Engineer: The target is a peptidase S24/S26A/S26B/S26C domain-containing protein from Loktanella.

Target sequence: MYFGPPRQFAPSDASQEEADDQEFVKVRRYDVKLSAGPGLNGDNSAPLAPVAFRAAWMTSAGLIADKCCVLGVQGDSMLPTLSDGDLVLVDERQTTLRDRGVYAFVDVTGDARIKRLERLDDQLLIRSDNPDHAIEIRKPAEANLIRLIGKVVWSGHSWR

Starting binder sequence: SKVMRFRMTREQFRALLAQNDLDYDEVMDAIDDAMADFGDPGDNGPGPVLEAGGWSLIVEEKGDEFTLLLESPDDEPIKLEDVANFFRAWMAQ

Backbone model:
């Protein structure tokens, strides 16, 4: 029978203090593949562990954590703007197309997608930033079936 | 819920884990894997929230110092042993 040397860690060896919630805020994260059913705002969404953002940064960017979500980018259609595996922060308050911004939305198929959206002559243009991907054009009736999640306001690139 | 901040050196963190029969290298590898989704963390970049048993933990490493923000699911006092209990549960899932 082997007895290793006793190991001790005195409480005074580490500092501890009660923290408020001012340093970090949690933002919901969803798996877009599992959210392809009834949509991200439906009961079928599979939440992932949330993402921590510094509260000071969120405030300086004018963002409200409870009004944002984090999604993952899949595929190469938004190259070079977004790469496969990138994370995006989506501001759910921005659901009106005011520019040629990048938006997350649920398509008529139930799929969650991230694309550059533009309104032109009452049509909705769904653009991939990758020129190898064709533009998609939706007539007003078809455009009304798309559910905007919000505008992409930040992205993070992983080296993995 | 309550949040407690713990600050310790890498040596103190290693000792805490060892005292609780947790393998430091395995725990650090798991932390590094969780961080890998976030690229270069930078001062203002996002990071993972580790979760186990209704508890959540945010790890910040700066040089030889760790800052651990542990949040309980209730209003019970948070103690240093709860950090080790968290990692035990987190590593088991």
């Amino acid at each position: 029978m082997y007895f290793g040397p006793p190991r001790q860690f005195a409480p005074s060896d580490a500092s501890q203090e009660e923290a408020d919630d001012q340093e970090f805020v949690k933002v919901r994260r969803y798996d877009v593949k599992l959210s392809a059913g009834p949509g991200l705002n439906g009961d079928n969404s599979a939440p992932l562990a949330p993402v921590a953002f510094r509260a000071a940064w969120m405030t300086s960017a004018g963002l409200i954590a409870d009004k944002c979500c984090v999604l993952g980018v899949q595929g190469d259609s938004m190259l070079p703007t977004l790469s496969d595996g990138d994370l995006v922060l989506v501001d759910e308050r921005q659901t009106t197309l005011r520019d040629r911004g990048v938006y997350a939305f649920v398509d008529v198929t139930g799929d969650a997608r991230i694309k550059r959206l533009e309104r032109l002559d009452d049509q909705l243009l769904i653009r991939s930033d990758n020129p190898d991907h064709a533009i998609e054009i939706r007539k007003p009736a078809e455009a009304n079936l798309i559910r905007l999640i919000g505008k992409v306001v930040w992205s993070g690139h992983s080296w993995r | 819920s309550k949040v407690m901040r713990f600050r310790m050196t890498r040596e103190q963190f290693r000792a805490l884990l060892a005292q609780n029969d947790l393998d430091y290298d395995e725990v650090m590898d798991a932390i590094d894997d969780a961080m890998a989704d976030f690229g270069d963390p930078g001062d203002n970049g996002p990071g993972p929230v580790l979760e186990a048993g209704g508890w959540s933990l945010i790890v910040e490493e700066k040089g030889d110092e760790f800052t651990l923000l542990l949040e309980s699911p209730d209003d019970e006092p948070i103690k240093l042993e709860d950090v080790a209990n968290f990692f035990r549960a987190w590593m088991a899932q």

Analyst: All structures and binding outcomes here are computed predictions, not measurements.

Engineer: Would editing the binder's Arg5 to Gly and Pro46 to Ile be a step backward?

Analyst: Yes, predicted binding worsens. Arg5, on the binder's first strand, forms salt bridges with target Glu17 and Glu23, while its loop residue Pro46 rests against target Phe53 and Trp154. The variant cannot be placed reliably, so lost charge pairing and a looser loop are only possible causes.

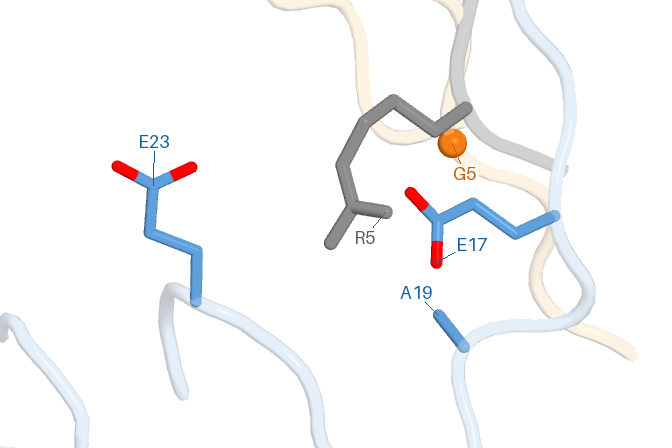
Arg5 to Gly, with the old side chain gray, the new residue orange, and target Glu17, Ala19 and Glu23 blue. Only one of the repeated predictions is pictured each time, with dashes for its possible hydrogen bonds; some don't hold up in repeat predictions, and the text doesn't count them.

Engineer: Do Arg5 to His, Gln19 to Tyr and Ala36 to Tyr leave binding intact?

Analyst: No, they impair predicted binding. In the binder's helices, Gln19 hydrogen-bonds to the backbone of target Phe9, and Ala36 touches target Arg160. The new contacts are uncertain, but histidine, shorter and mostly neutral, is unlikely to replace Arg5's salt bridges.

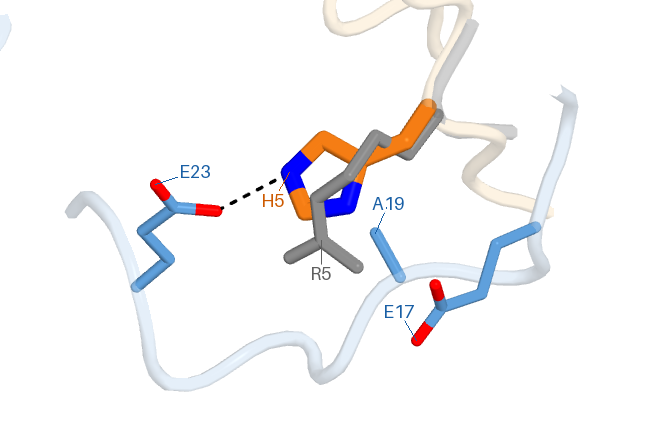
Arg5 to His beside target Glu17, Ala19 and Glu23.

Engineer: What happens to binding with Met4 to Trp, Pro46 to Lys and Leu80 to Trp?

Analyst: It likely drops sharply. The binder's Met4 lies along target Gln16 through Glu18, and its Leu80 meets target Phe9. No dependable complex emerges, though a charged lysine may be a poor match for the aromatic patch under Pro46.

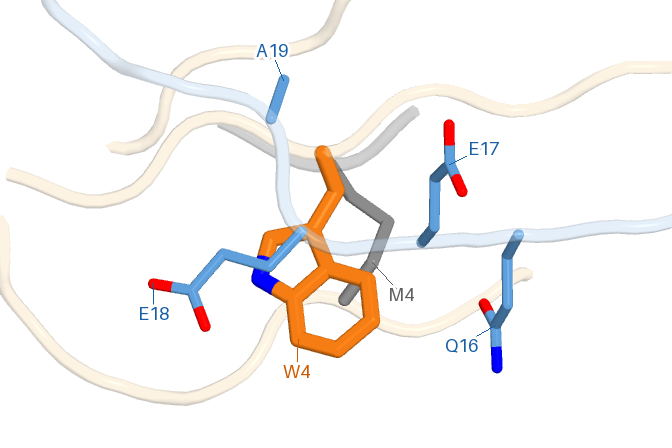
Met4 to Trp beside target Gln16 through Ala19.

Engineer: Characterise the binding outcome of Met4 to Arg with Val49 to Tyr.

Analyst: Severely impaired binding is predicted. Val49, in a binder loop, nestles among target Lys26, Pro50, Val51 and Ala52. Tyrosine could crowd that spot, but the variant's placement is unclear and the arginine may also contribute.

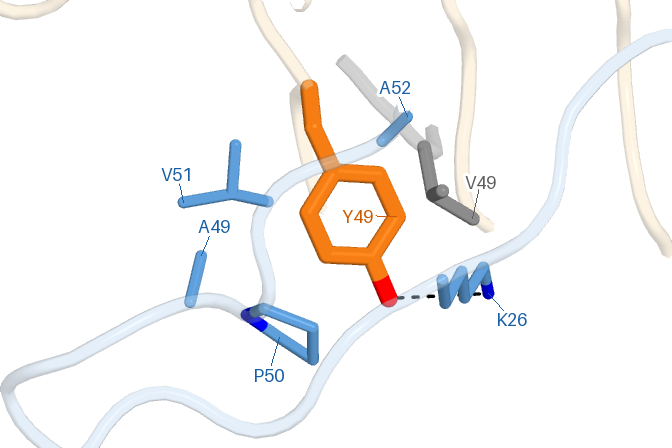
Val49 to Tyr near target Lys26 and Ala49 through Ala52.

Engineer: What happens to affinity with Asp43 to Glu, Asn44 to Gln and Glu51 to Trp?

Analyst: Predicted affinity falls steeply. In the baseline, still the starting binder, Asp43's backbone bonds to target Arg54, Asn44 touches target Trp57, and Glu51 meets target Pro50. All three side chains grow, but without a trustworthy structure the cause stays open.

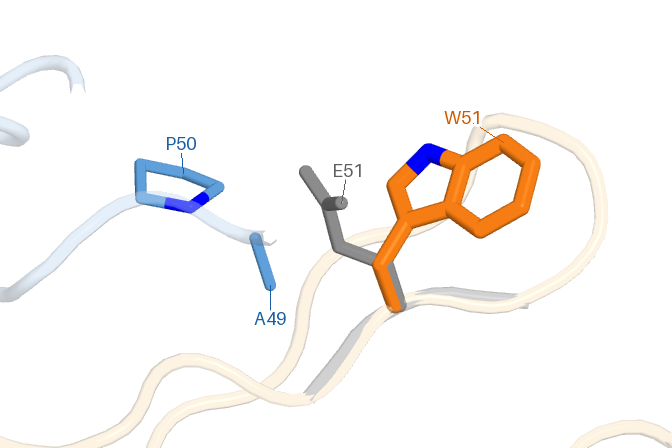
Glu51 to Trp, laid onto the earlier design's pose, near target Ala49 and Pro50.

Engineer: Predict how Phe6 to Gln, Asp21 to Trp and Val49 to Ile affect complex formation.

Analyst: It is predicted to be strongly disfavoured, with no reliable arrangement. The binder's Phe6 leans on target Gln16, while its Asp21 only grazes target Arg7. Losing the strand's aromatic ring or enlarging Val49 could each matter.

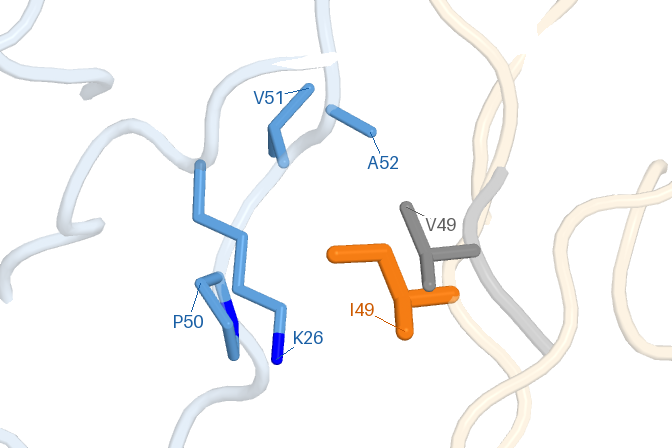
Val49 to Ile among target Lys26, Pro50, Val51 and Ala52.

Engineer: Would Gln12 to Glu and Gln19 to Glu be a step backward?

Analyst: No, the prediction is more like standing still. On the binder's first helix, Glu12 keeps touching target Phe9 but trades a hydrogen bond to target Asp13 for a like-charge encounter. Glu19 shifts from target Arg7, Gln8 and Phe9 to Pro11. The original hydrogen bonds appear dispensable, and the baseline stays.

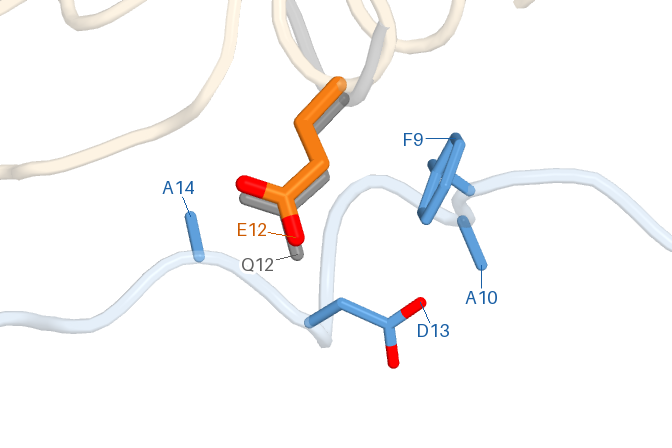
Gln12 to Glu near target Phe9 and Asp13.

Engineer: Do Gly39 to Pro, Ile78 to Val and Lys79 to Tyr leave binding intact?

Analyst: Yes, and predicted binding improves, so all three enter the baseline. The binder's Gly39 only brushes target His157 through Trp159, whereas proline settles against target Trp154 and Gly156. Target Arg160 also exchanges binder Ala36 and Asp37 for the backbone of binder Met35. Proline plausibly adds nonpolar contact and stiffens the loop. Positions 78 and 79 make no lasting target contact, but could help indirectly.

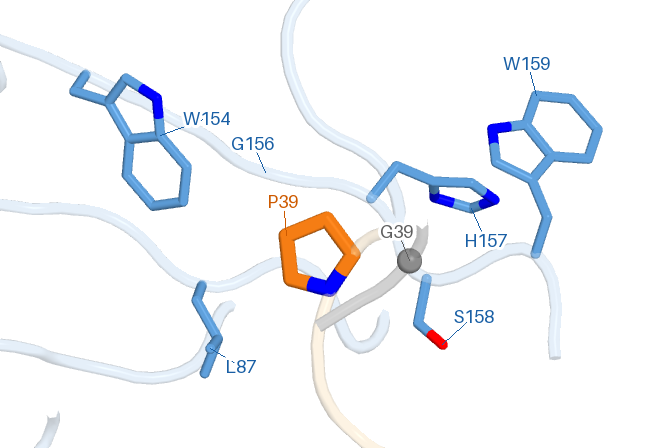
Gly39 to Pro near target Trp154 and Gly156 through Trp159.

Engineer: What happens to binding with Phe38 to Ile and Asn44 to Gln?

Analyst: It likely goes far down. The binder's Phe38 covers target Val51 and Leu87, while its Asn44 now only skims target Arg54. Isoleucine may cover that hydrophobic patch poorly, but the new geometry is unresolved, and Asn44 to Gln also features in an earlier large loss.

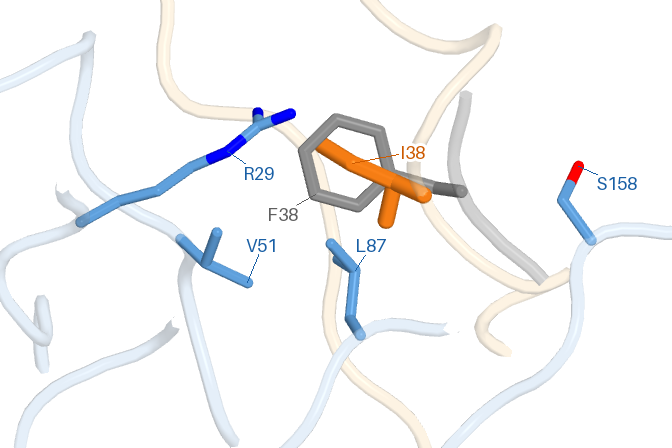
Phe38 to Ile near target Arg29, Val51, Leu87 and Ser158.

Engineer: Characterise the outcome of Val49 to Leu with Glu60 to Asp.

Analyst: Greatly impaired binding is expected, with no clear docking position. Glu60, on the binder's third strand, forms a salt bridge with target Arg54 that the shorter aspartate might not reach. Leucine may also fit valine's niche badly.

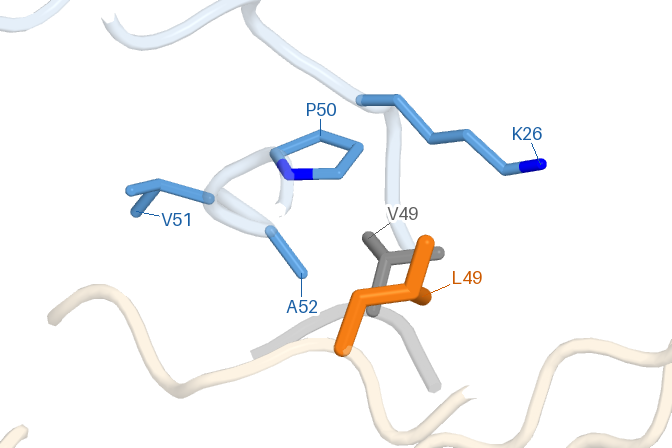
Val49 to Leu among target Lys26, Pro50, Val51 and Ala52.

Engineer: What happens to affinity with Met4 to His, Phe6 to Val and Glu11 to Leu?

Analyst: Modelled affinity falls sharply. His4 scarcely reaches the target stretch that methionine covers, Val6 still meets target Gln16, and position 11 stays off the interface. Hydrogen bonds to target Lys26 and Arg160 also vanish. Thinner packing along the first strand may unsettle the wider interface.

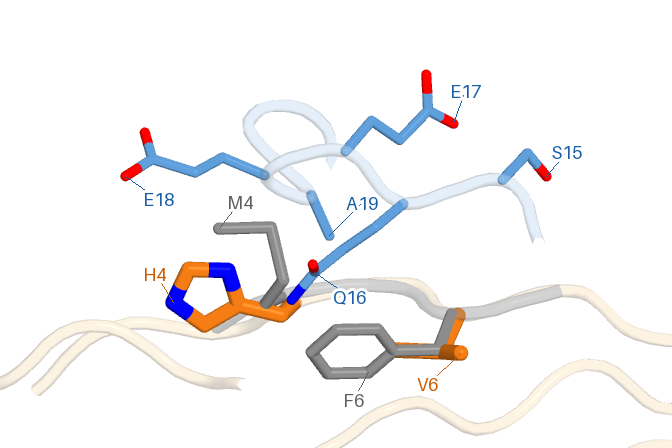
Met4 to His and Phe6 to Val along target Ser15 through Ala19.

Engineer: Predict the effect of Met4 to Phe and Asp43 to Glu on complex formation.

Analyst: It is predicted to be essentially unaffected, so neither edit is kept. Of methionine's contacts, Phe4 retains target Glu18. Glu43 preserves the bond to target Arg54, understandably, since it uses the binder's backbone. That shifts suspicion for the earlier loss involving Glu43 toward Gln44 or Trp51.

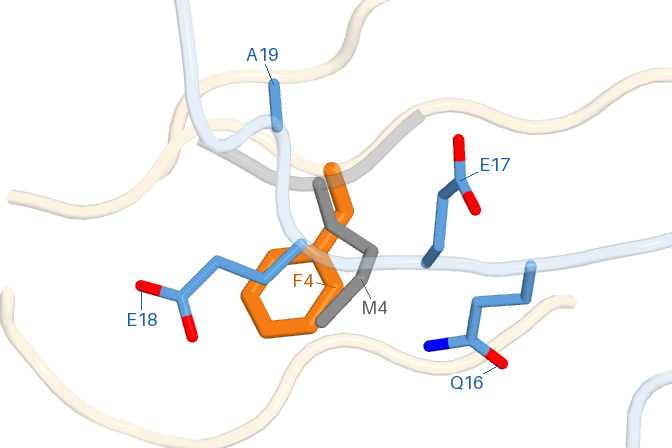
Met4 to Phe beside target Gln16 through Ala19.

Engineer: Would Pro39 to His and Glu60 to Gln be a step backward?

Analyst: Yes, computed binding worsens. His39 leaves target Trp154 and Gly156 for His157 and Trp159. Gln60 touches target Phe24 and avoids repulsion from target Glu23, but gives up the salt bridge to target Arg54. The new contacts apparently do not repay the losses.

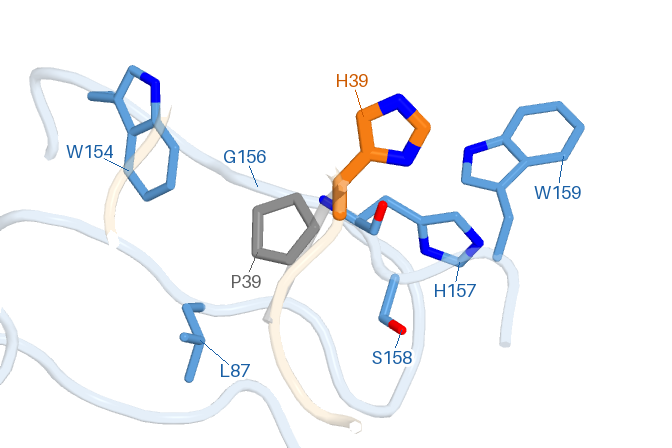
Pro39 to His near target Trp154, Gly156, His157 and Trp159.

Engineer: Do Gln12 to Glu and Val49 to Leu leave binding intact?

Analyst: No, predicted binding suffers badly, and the variant finds no convincing placement. The binder's Gln12 touches target Phe9, and glutamate there is tolerated in an earlier pair. Leucine, wedged beside target Pro50 in valine's place, is the likelier cause.

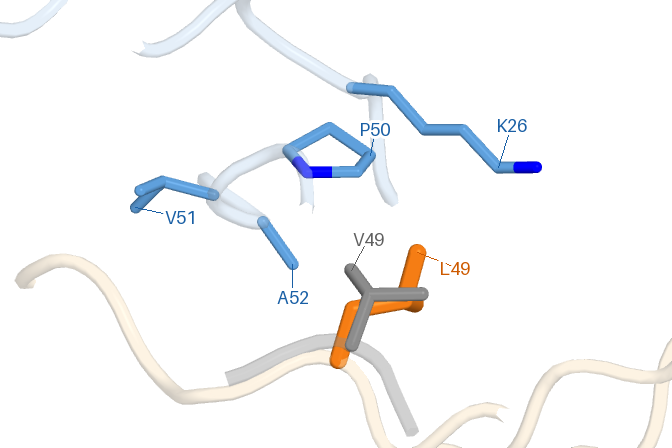
Val49 to Leu beside target Lys26 and Pro50 through Ala52.

Engineer: What happens to binding with Asn44 to Tyr and Ser56 to Trp?

Analyst: It likely goes down. Tyr44 gains a backbone bond with target Arg54 and contacts with target Trp57 and Trp154. On the third strand, however, Trp56 merely rests against target Lys26, where serine makes a hydrogen bond. That polar loss may outweigh the added surface, though neither edit is isolated.

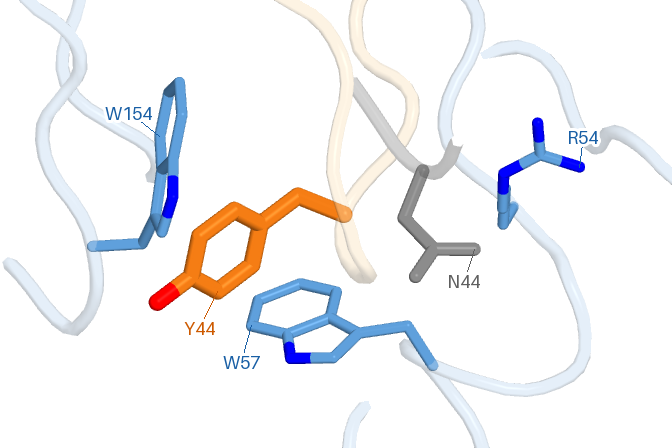
Asn44 to Tyr near target Arg54, Trp57 and Trp154.

Engineer: Characterise the outcome of Gly47 to Met with Pro77 to Asp.

Analyst: Improved binding is predicted, and both join the baseline. Met47 keeps glycine's backbone bond with target Ala52 and adds a nonpolar side chain against target Phe24, a plausible source of the gain. The same binder loop also gains a salt bridge from Asp40 to target Arg160. Position 77 has no persistent target contact either way.

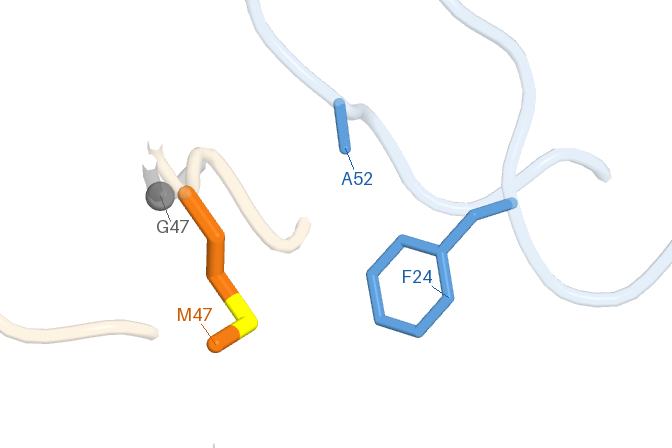
Gly47 to Met beside target Phe24 and Ala52.

Engineer: What happens to affinity with Asp23 to Ser and Met47 to Trp?

Analyst: Predicted affinity rises, and both are carried forward. Trp47 retains the backbone bond and spreads across target Phe24, Ala52, Phe53 and Arg54. Its broad ring suits aromatic and arginine neighbours, which probably explains more than Ser23, away from the interface. Elsewhere, binder Arg7 gains a salt bridge to target Glu23, while the first helix loses contacts with target Phe9.

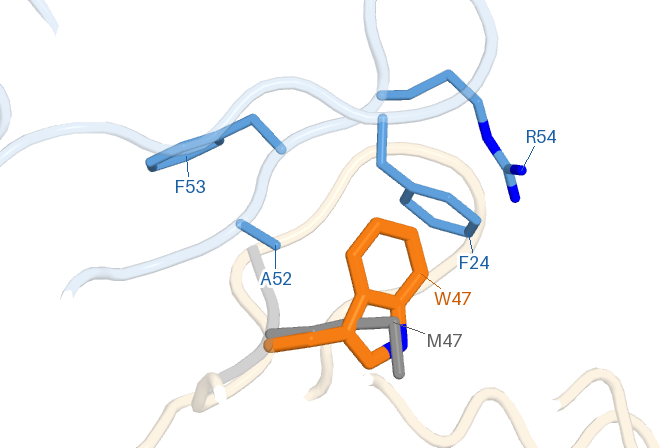
Met47 to Trp beside target Phe24, Ala52, Phe53 and Arg54.

Engineer: Predict how Met35 to Asp and Val49 to Met affect complex formation.

Analyst: It is predicted to be disfavoured. Asp35, on the second helix, touches target Arg160 but loses the backbone bond to it. Met49 keeps valine's contacts, yet binder Ser56 loses its bond to target Lys26, and binder Arg7 and Trp47 lose target Glu23 and Arg54 respectively. Either edit might be nudging the binder out of position.

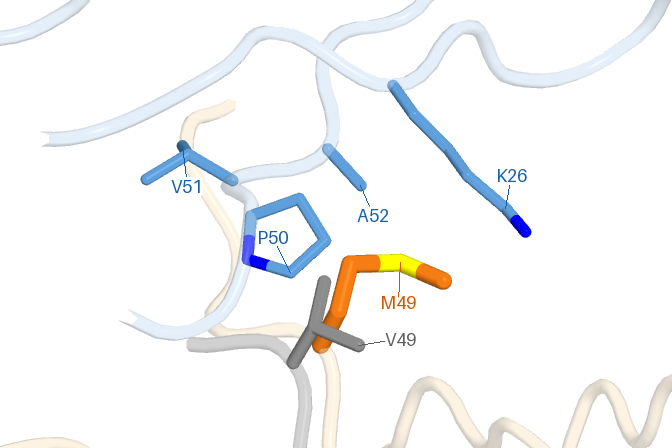
Val49 to Met among target Lys26, Pro50, Val51 and Ala52.

Engineer: Which design is best overall?

Analyst: The one carrying Asp23 to Ser, Gly39 to Pro, Gly47 to Trp, Pro77 to Asp, Ile78 to Val and Lys79 to Tyr. It is predicted to bind far better than the start, with a confidently modelled interface.

Its sequence: SKVMRFRMTREQFRALLAQNDLSYDEVMDAIDDAMADFPDPGDNGPWPVLEAGGWSLIVEEKGDEFTLLLESPDDEDVYLEDVANFFRAWMAQ

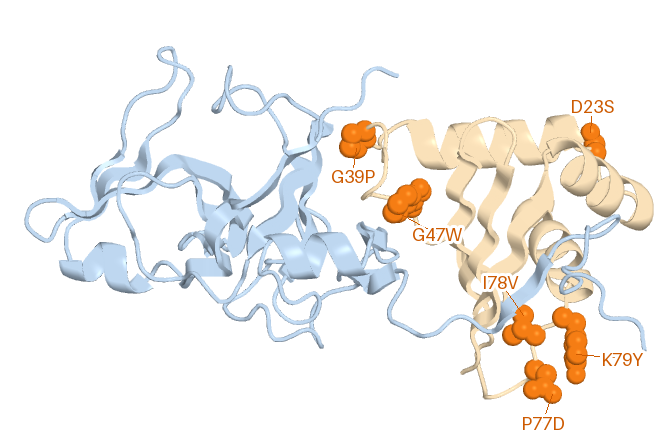
The final complex, with the target pale blue, the binder pale orange and side chains that differ from the start as orange spheres.

Engineer: What does this target want from a binder?

Analyst: The predictions favour a binder loop that covers the target's hydrophobic surface: Phe38 on target Val51 and Leu87, Pro39 and Pro46 on target Trp154, and a large aromatic at 47 over target Phe24 and Phe53. Beside target Pro50, they favour compact Val49, since every variant with something larger there fares worse.

They also favour a first strand paired backbone to backbone with target Ser15 through Ala19, with methionine or phenylalanine at binder position 4, Phe6 retained, and Arg5 and Arg7 facing the target's glutamates. On the third strand, small polar Ser56 suits target Lys26, and acidic Glu60 suits target Arg54.

They argue against removing those polar partners, lengthening the binder's Asn44 or adding bulk indiscriminately, while its first helix seems more forgiving. Because every trial combines edits, each of these preferences remains an inference.